# Side-chain swaps in an antibody against a Microviridae nonstructural protein

The target is a nonstructural protein from Microviridae sp., or possibly one domain of it. Its site combines helical surfaces with neighbouring strands and loops, mixing polar and hydrophobic side chains.

Target sequence: MVLNAYSIYDVKAANYRTPFFCSTNGMATRMFSDLAADQQSIVFKHPDDFKLYFIGTFDDYSGELDRVNVPEFLATASDFMAKA

Starting antibody Fv: VH: EVQLVESGGGLVQPGGSLRLSCATSGFTLSKNAMSWVRQPPGKALEWLGFIQSEAQSDTTEYSASVKGRFSISRDNSQSILYLQMNTLRAEDSATYYCARLSKNSEEALYWGQGTSVTVSS VL: DIVMTQSPSSLAVSAGEKVTMSCKSSQSLSGSGYRLNFLAWYQQKPGQSPKLLIYWNSKRHSGVPDRFTGSGSGTDFTLTINGVQAEDLAVYYCKQSYDGHTFGGGTKLELK

The two are predicted to dock like this:
Amino acid sequence: MVLNAYSIYDVKAANYRTPFFCSTNGMATRMFSDLAADQQSIVFKHPDDFKLYFIGTFDDYSGELDRVNVPEFLATASDFMAKA
Amino acid sequence: EVQLVESGGGLVQPGGSLRLSCATSGFTLSKNAMSWVRQPPGKALEWLGFIQSEAQSDTTEYSASVKGRFSISRDNSQSILYLQMNTLRAEDSATYYCARLSKNSEEALYWGQGTSVTVSS
Amino acid sequence: DIVMTQSPSSLAVSAGEKVTMSCKSSQSLSGSGYRLNFLAWYQQKPGQSPKLLIYWNSKRHSGVPDRFTGSGSGTDFTLTINGVQAEDLAVYYCKQSYDGHTFGGGTKLELK
Repeated sequence: MVLNAYSIYDVKAANYRTPFFCSTNGMATRMFSDLAADQQSIVFKHPDDFKLYFIGTFDDYSGELDRVNVPEFLATASDFMAKA
Repeated sequence: EVQLVESGGGLVQPGGSLRLSCATSGFTLSKNAMSWVRQPPGKALEWLGFIQSEAQSDTTEYSASVKGRFSISRDNSQSILYLQMNTLRAEDSATYYCARLSKNSEEALYWGQGTSVTVSS
Repeated sequence: DIVMTQSPSSLAVSAGEKVTMSCKSSQSLSGSGYRLNFLAWYQQKPGQSPKLLIYWNSKRHSGVPDRFTGSGSGTDFTLTINGVQAEDLAVYYCKQSYDGHTFGGGTKLELK
């Protein structure tokens, strides 16, 4: 099965966090929105600083990991926040 | 200008097969997720499934109602999306739309005009 | 599967009136905290293909007039048209994208 690989970019740290895997962009967006809703997460605390990217694929049968040439932006965590 | 044009609909007997085409223009088909949605006459819309971008290995997902009978594919060089429909049933009679999906919300941003499929003996 | 139930099945209003229509899901369409709801609204005018109005419950798609507003959370959602115009005659469908993709049965809007 081929899984999509995603990472959360931290604008202030200027780095990508440890990648995670989902079957679709919709599932990755759901997981990222749940993280943005977790009051104890750094993403909740600084939602303008965290951005979700698609970065490649992983085939769980062969073990092959393939990157995209340029990470594809999907969302900023603040896109999921209701304004107070 | 983004355009999606479905074709290949028609009358088919139960148990038969049909392949629908969706000609695309105004965007790069290989870089976009695409979906098929159907609507029986006078009834609600039904999402059938989608195909992910080439960078996402053209991975597909299907609704339970069509999984194992329908398959989505595309020819990126010709900019054509396909829906292969096998083992057709009377309840598959509908107008079939192709759609281009948003990268993050996966909502259908652009729709074709639809092509009609009638499954009848 | 998440079942989407729309009500009423049809309604008739006069131009300029405020219209609300309901969409209910069999399961919550949000994660914890109700920050994002995976609910969309589509409009289908007679003889036309559907078009997206609202995504993530409250975000208007590009070009959608301000009179269209999505609200609600969890399992209960509302589309509001504030000042209905003649071109708003259509069937309106909600759709969940929390787990798979499921449309509601539609609400037909007519003018008196």

Every structure and binding outcome here is computed, not measured. Numbering is sequential along each chain. Antibody residues are marked heavy-chain or light-chain, and other numbered residues are the target's. Each step is compared with the running best, and its swaps carry forward only if they improve on it.

## Step 1: heavy-chain S57L and E106D

The serine grazes Val2 and Thr57, while the glutamate rests on Gly26 and hydrogen-bonds to its backbone. Does the antibody bind better with these swaps?

Prediction: No, about the same. Leucine packs against Val2 and Thr57, and aspartate keeps the hydrogen bond but loses the packing. Small effects may cancel.

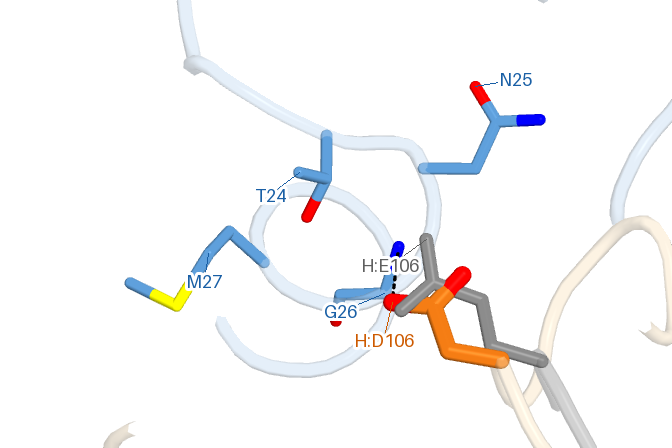
Heavy-chain E106D near Asn25 and Gly26, with the old side chain gray, the new one orange and target residues blue. Only one of the repeated predictions is pictured each time, with dashes for its possible hydrogen bonds; some don't hold up in repeat predictions, and the text doesn't count them.

## Step 2: light-chain W56H

The tryptophan lies against Phe80. What consequence does histidine have for binding?

Prediction: Binding becomes weaker. Histidine makes no lasting contact, probably because its smaller, more polar ring cannot cover Phe80.

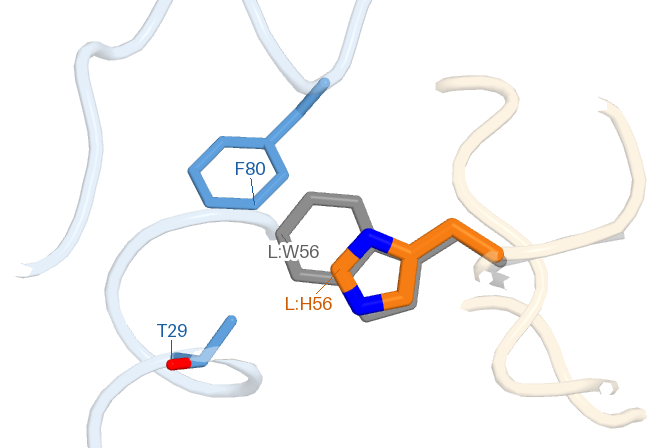
Light-chain W56H with Thr29 and Phe80.

## Step 3: light-chain F38W and Y98G

The phenylalanine touches Thr29 and Arg30, and the tyrosine both packs against Arg30 and hydrogen-bonds to it. Is binding worse or better with these swaps?

Prediction: Better, and both enter the running best. Tryptophan keeps the same partners, while glycine only skims Arg30. The light-chain Ser97 backbone now hydrogen-bonds to Arg30, and heavy-chain Lys103 gains a salt bridge with Glu72. The broader ring or a resettled loop may help, but neither swap is tested alone.

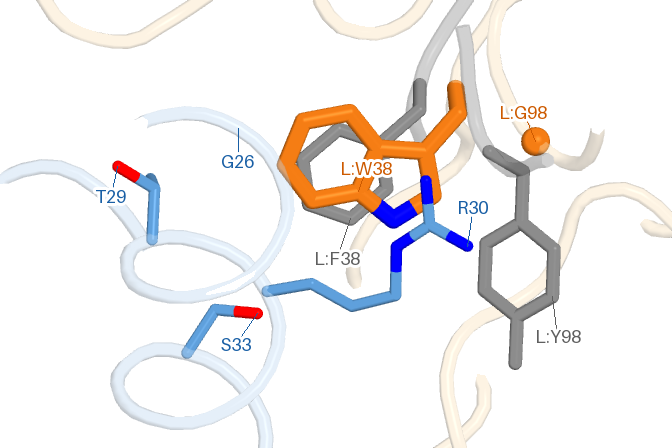
Light-chain F38W and Y98G beside Thr29 and Arg30.

## Step 4: heavy-chain F50A and light-chain R35Y

The phenylalanine rests on Thr24, the arginine on Ala37. Does the antibody bind better with these swaps?

Prediction: No, far worse. Alanine loses Thr24, and tyrosine meets Met81 instead of Ala37. Removing the heavy-chain ring plausibly leaves a cavity, though tyrosine may share the blame.

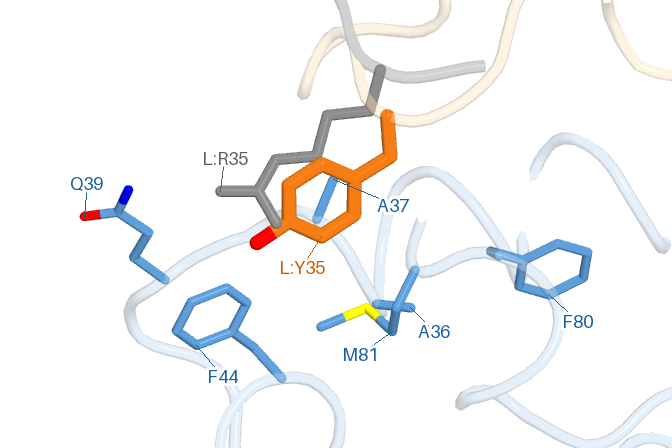
Light-chain R35Y near Ala37, Phe80 and Met81.

## Step 5: heavy-chain S57K

The serine sits against Val2. What consequence does lysine have for binding?

Prediction: Binding becomes stronger, and the swap is kept. Lysine lies along Val2, Thr57 and Asp66, forming a salt bridge with the last. Leucine in step 1 reaches the first two without a net gain, so charge pairing is the likely benefit.

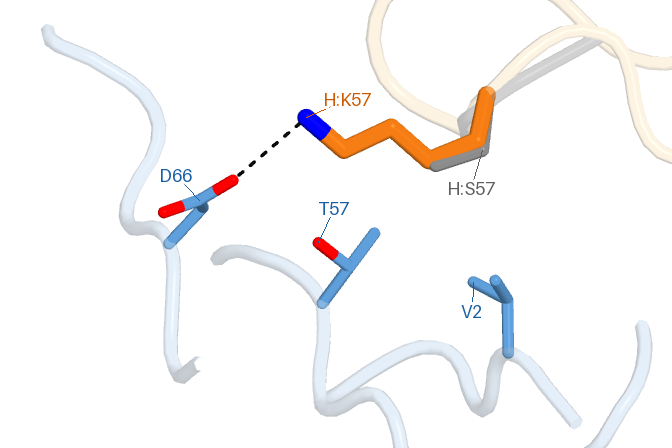
Heavy-chain S57K with Val2, Thr57 and Asp66.

## Step 6: heavy-chain A55K and N104Q

The alanine touches Phe54, and the asparagine hydrogen-bonds to the Leu74 backbone. Is binding worse or better with these swaps?

Prediction: Worse. Lysine trades Phe54 for Val68 and a salt bridge with Glu72. Glutamine keeps the Leu74 bond and adds Thr29, Ala75 and Asp79, but light-chain Trp38 loses Thr29. The lost packing may outweigh the new contacts.

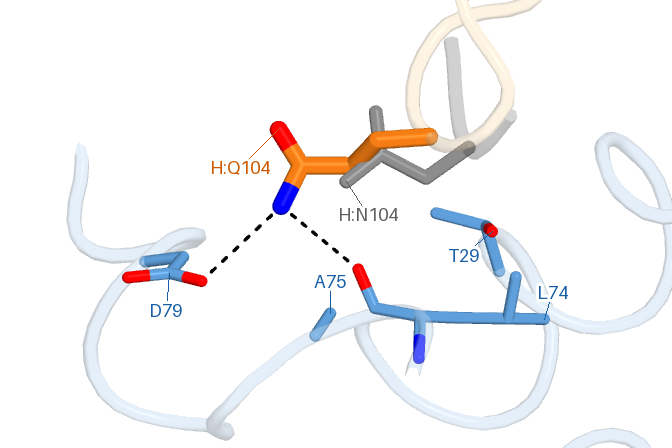
Heavy-chain N104Q among Thr29, Leu74, Ala75 and Asp79.

## Step 7: light-chain L36V

The leucine contacts Ser33 and Phe80. Does the antibody bind better with valine?

Prediction: No, about the same. Valine retains only Phe80, suggesting that the Ser33 contact is dispensable.

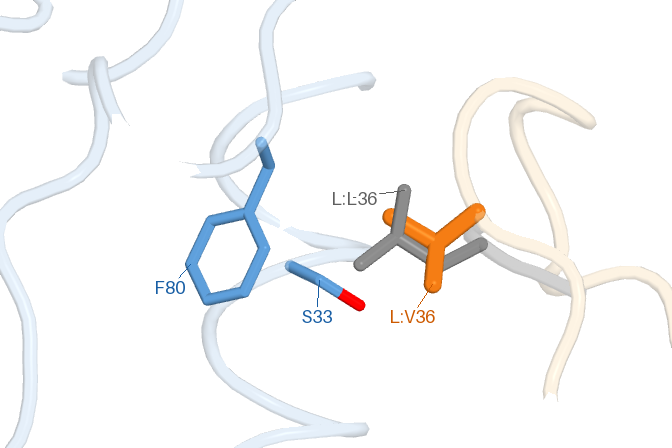
Light-chain L36V with Ser33 and Phe80.

## Step 8: light-chain R35V and L36I

The arginine only brushes Ala37, while the leucine meets Ser33 and Phe80. What consequence do these swaps have for binding?

Prediction: None; binding is essentially unchanged. Valine skims Ala37, Phe80 and Ala82, isoleucine holds Phe80, and light-chain Trp38 picks up Ser33. The packing seems merely redistributed.

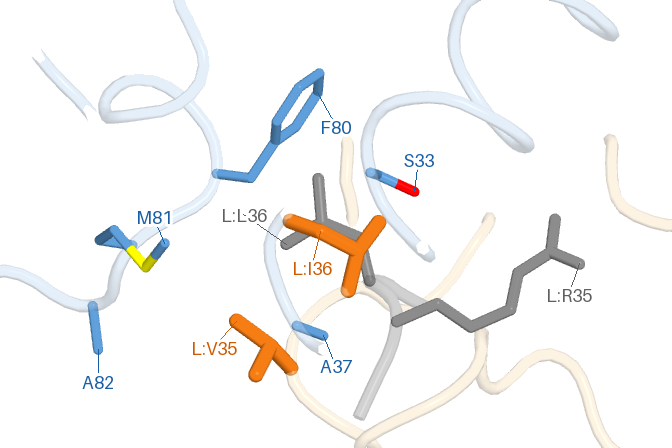
Light-chain R35V and L36I near Ala37 and Phe80, with the old antibody overlaid on the new pose.

## Step 9: heavy-chain F50Y and light-chain R35L

The phenylalanine packs against Thr24, and the arginine grazes Ala37. Is binding worse or better with these swaps?

Prediction: Neither; about the same. Leucine settles against Ala36, Ala37, Phe80 and Met81, but tyrosine hardly meets Thr24, and light-chain Trp38 loses Thr29. A gain on the hydrophobic patch may be offset by those losses.

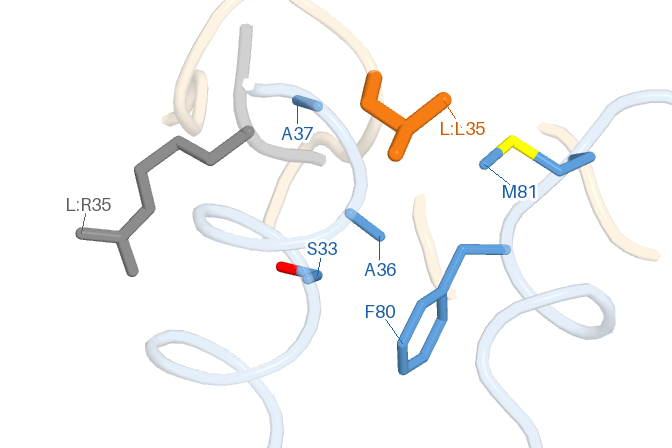
Light-chain R35L near Ala36, Ala37, Phe80 and Met81, with the old antibody overlaid on the new pose.

## Step 10: light-chain R35L and G98F

The arginine scarcely reaches Ala37, and the glycine only skims Arg30. Does the antibody bind better with these swaps?

Prediction: Yes, better, and both join the running best. Leucine again covers Ala36, Ala37, Phe80 and Met81. Phenylalanine lies against Arg30 and hydrogen-bonds to it through its own backbone, while heavy-chain Asn104 gains packing with Thr29. Burying more nonpolar surface probably helps, though each swap's share is unknown.

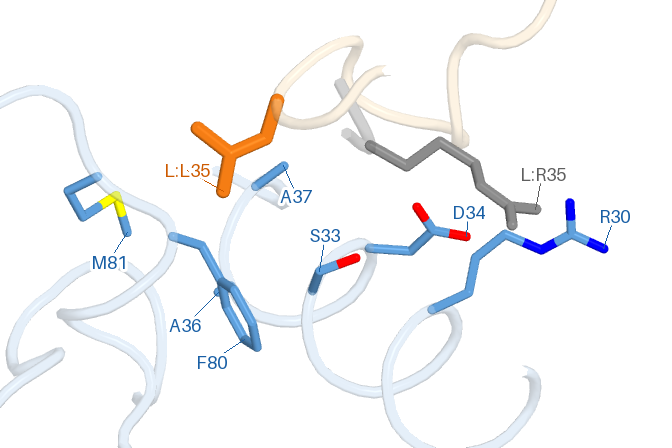
Light-chain R35L with Ala36, Ala37, Phe80 and Met81.

## Step 11: light-chain G33D and K59R

The glycine brushes Ala37, and the lysine hydrogen-bonds to the backbones of Asp79 and Met81. What consequence do these swaps have for binding?

Prediction: Binding becomes weaker. Arginine keeps those bonds and adds Phe80, but aspartate, touching Ala37, lands near Asp34. Light-chain Ser32 loses Asp34, and light-chain Leu35 loses Ala36. Repulsion between the acids is a likely cause.

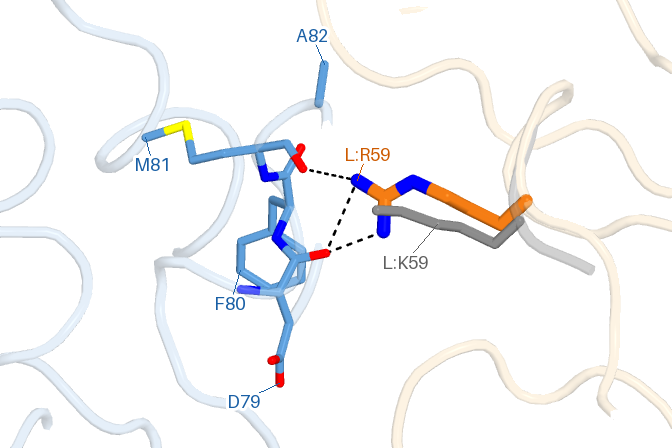
Light-chain K59R beside Asp79, Phe80 and Met81.

## Step 12: light-chain S32R and F98E

The serine rests on Asp34 and the phenylalanine on Arg30, each also hydrogen-bonding through its own backbone. Is binding worse or better with these swaps?

Prediction: Neither; essentially unchanged. Both backbone bonds persist. Arginine adds Ala37 and a salt bridge with Asp38, while glutamate exchanges packing for a salt bridge with Arg30. These pairs may only repay the cost of stripping water from their charges.

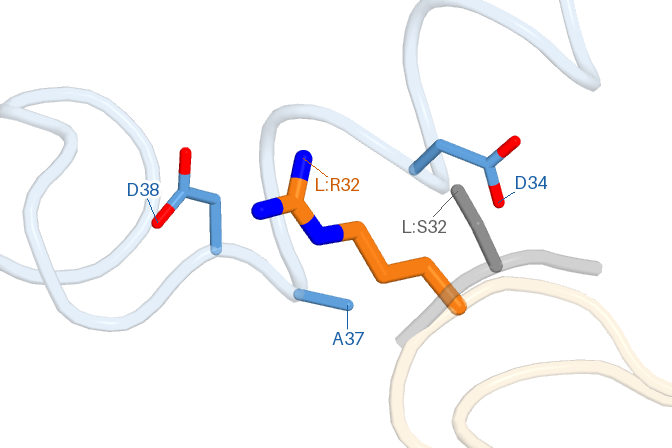
Light-chain S32R with Asp34, Ala37 and Asp38.

## Step 13: heavy-chain K103N and light-chain K59M

The heavy-chain lysine pairs with Glu72, and its backbone bonds to Asn25. The light-chain lysine bonds to the Asp79 and Met81 backbones. Does the antibody bind better with these swaps?

Prediction: No, about the same. Asparagine keeps Asn25, bonds to the Phe73 backbone and touches Leu74, while methionine leans on Phe80. These contacts may compensate for the lost salt bridge and hydrogen bonds.

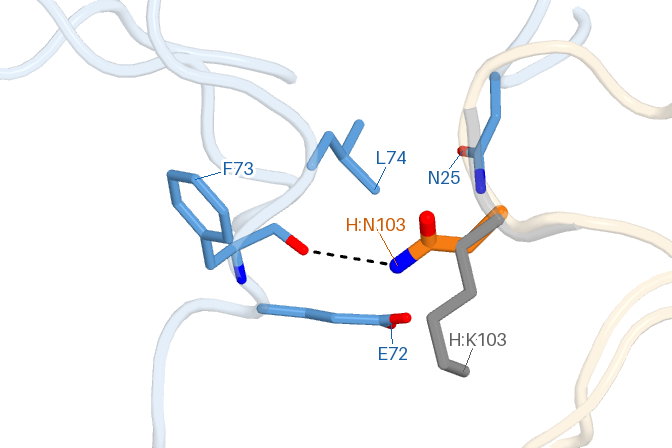
Heavy-chain K103N among Asn25, Glu72, Phe73 and Leu74.

## Step 14: heavy-chain K103W and light-chain L35V

The lysine engages Asn25 and Glu72, and the leucine covers Ala36, Ala37, Phe80 and Met81. What consequence do these swaps have for binding?

Prediction: Binding becomes weaker. Tryptophan adds Phe73 and Leu74 but forfeits the salt bridge, valine gives up Ala36 and Met81, and heavy-chain Asn104 loses Thr29. Since step 13 tolerates losing that bridge, tryptophan's bulk or valine's shorter reach seems the likelier cause.

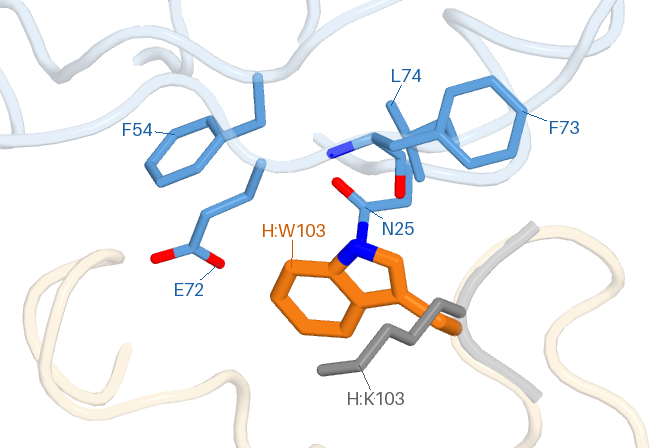
Heavy-chain K103W near Asn25, Glu72, Phe73 and Leu74.

## Step 15: heavy-chain K31S and F50I

The lysine grazes Glu72, and the phenylalanine rests on Thr24. Is binding worse or better with these swaps?

Prediction: Worse. Serine still grazes Glu72, but isoleucine loses Thr24, and heavy-chain Gln52 loses its hydrogen bonds to Asn4 and Ser23. Together with step 4, this suggests that the ring supports this part of the interface.

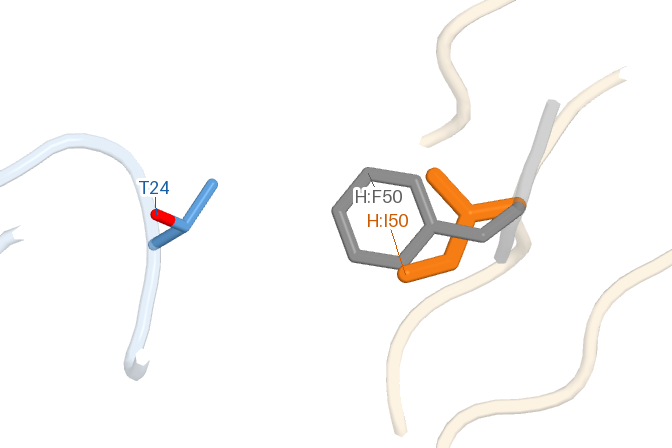
Heavy-chain F50I beside Thr24.

## Step 16: heavy-chain Q56Y and light-chain W56F

The glutamine touches Asn4 and Phe54 and hydrogen-bonds to Asn25, while the tryptophan spans Thr29 and Phe80. Does the antibody bind better with these swaps?

Prediction: No, far worse. Tyrosine keeps the glutamine's partners and bonds to Glu72, but phenylalanine finds no stable contact, and heavy-chain Ala55 loses Phe54. As in step 2, shrinking the tryptophan probably hurts, and tyrosine may also crowd its neighbours.

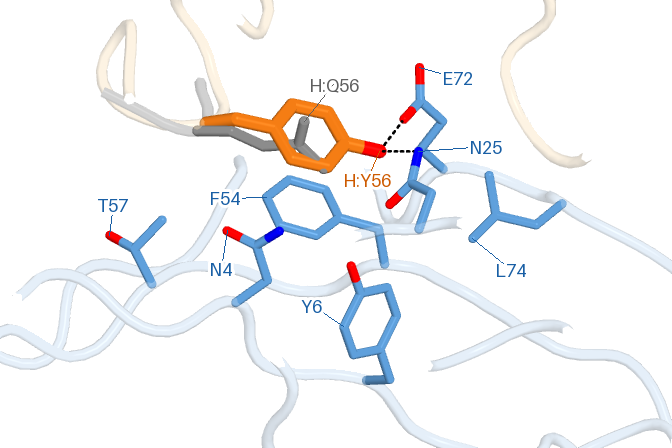
Heavy-chain Q56Y among Asn4, Asn25, Phe54 and Glu72.

## Step 17: light-chain L36G

The leucine lies against Ser33 and Phe80. What consequence does glycine have for binding?

Prediction: Binding becomes weaker. Both contacts vanish, and light-chain Leu35 loses Ala36. Valine and isoleucine keep Phe80 and are tolerated, so losing that contact, perhaps along with a looser loop, is the likely cost.

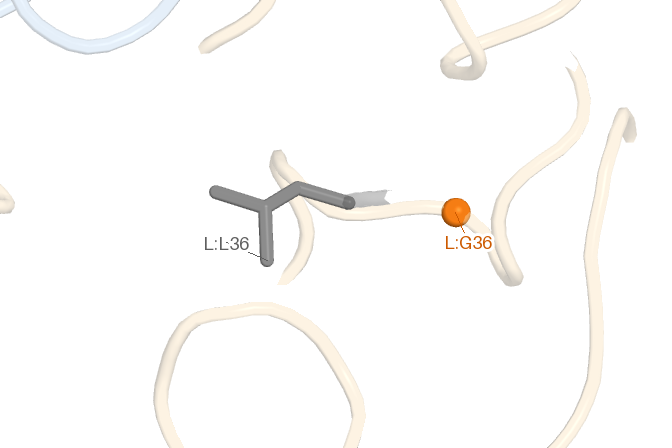
Light-chain L36G, with the old antibody overlaid on the new pose and no target residue near enough to draw.

## What this target wants from a binder

The overall best design comes from step 10. It carries heavy-chain S57K and light-chain R35L, F38W and Y98F (by way of glycine). It is predicted to bind far better than the start, with a confidently modelled interface.

Final design: VH: EVQLVESGGGLVQPGGSLRLSCATSGFTLSKNAMSWVRQPPGKALEWLGFIQSEAQKDTTEYSASVKGRFSISRDNSQSILYLQMNTLRAEDSATYYCARLSKNSEEALYWGQGTSVTVSS VL: DIVMTQSPSSLAVSAGEKVTMSCKSSQSLSGSGYLLNWLAWYQQKPGQSPKLLIYWNSKRHSGVPDRFTGSGSGTDFTLTINGVQAEDLAVYYCKQSFDGHTFGGGTKLELK

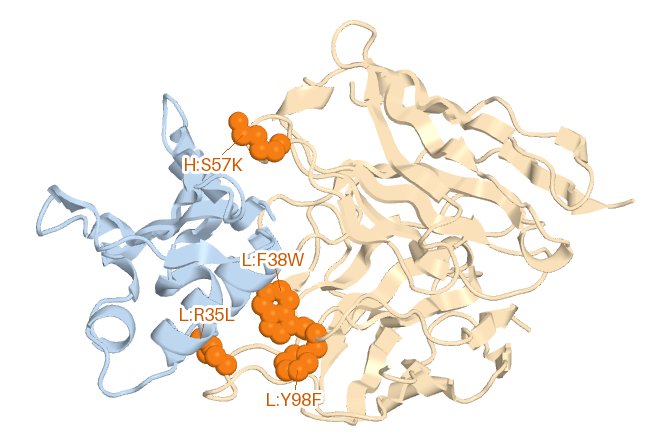
The final complex, with the target pale blue, the antibody pale orange and side chains that differ from the start as orange spheres.

On the light chain, the predictions favor hydrophobic cover for the target's helices. Phe80 is best met by tryptophan at light-chain position 56 and a branched aliphatic residue at 36. Light-chain Leu35 covers the patch from Ala36 and Ala37 to Met81, while light-chain Trp38 and Phe98 lie against Arg30, although these three are supported only by paired swaps.

On the heavy chain, they favor lysine at position 57 to reach Asp66 and, less certainly, an aromatic ring at 50 beside Thr24. The final model also retains heavy-chain Ala55 against Phe54, and polar contacts from heavy-chain Gln52, Gln56, Lys103, Asn104 and Glu106.

The predictions disfavor a smaller ring at light-chain 56 and glycine at light-chain 36. Paired swaps also caution against an acid near Asp34 and extra bulk at heavy-chain 55, 56 or 103. New salt bridges appear to offer little when they displace existing packing.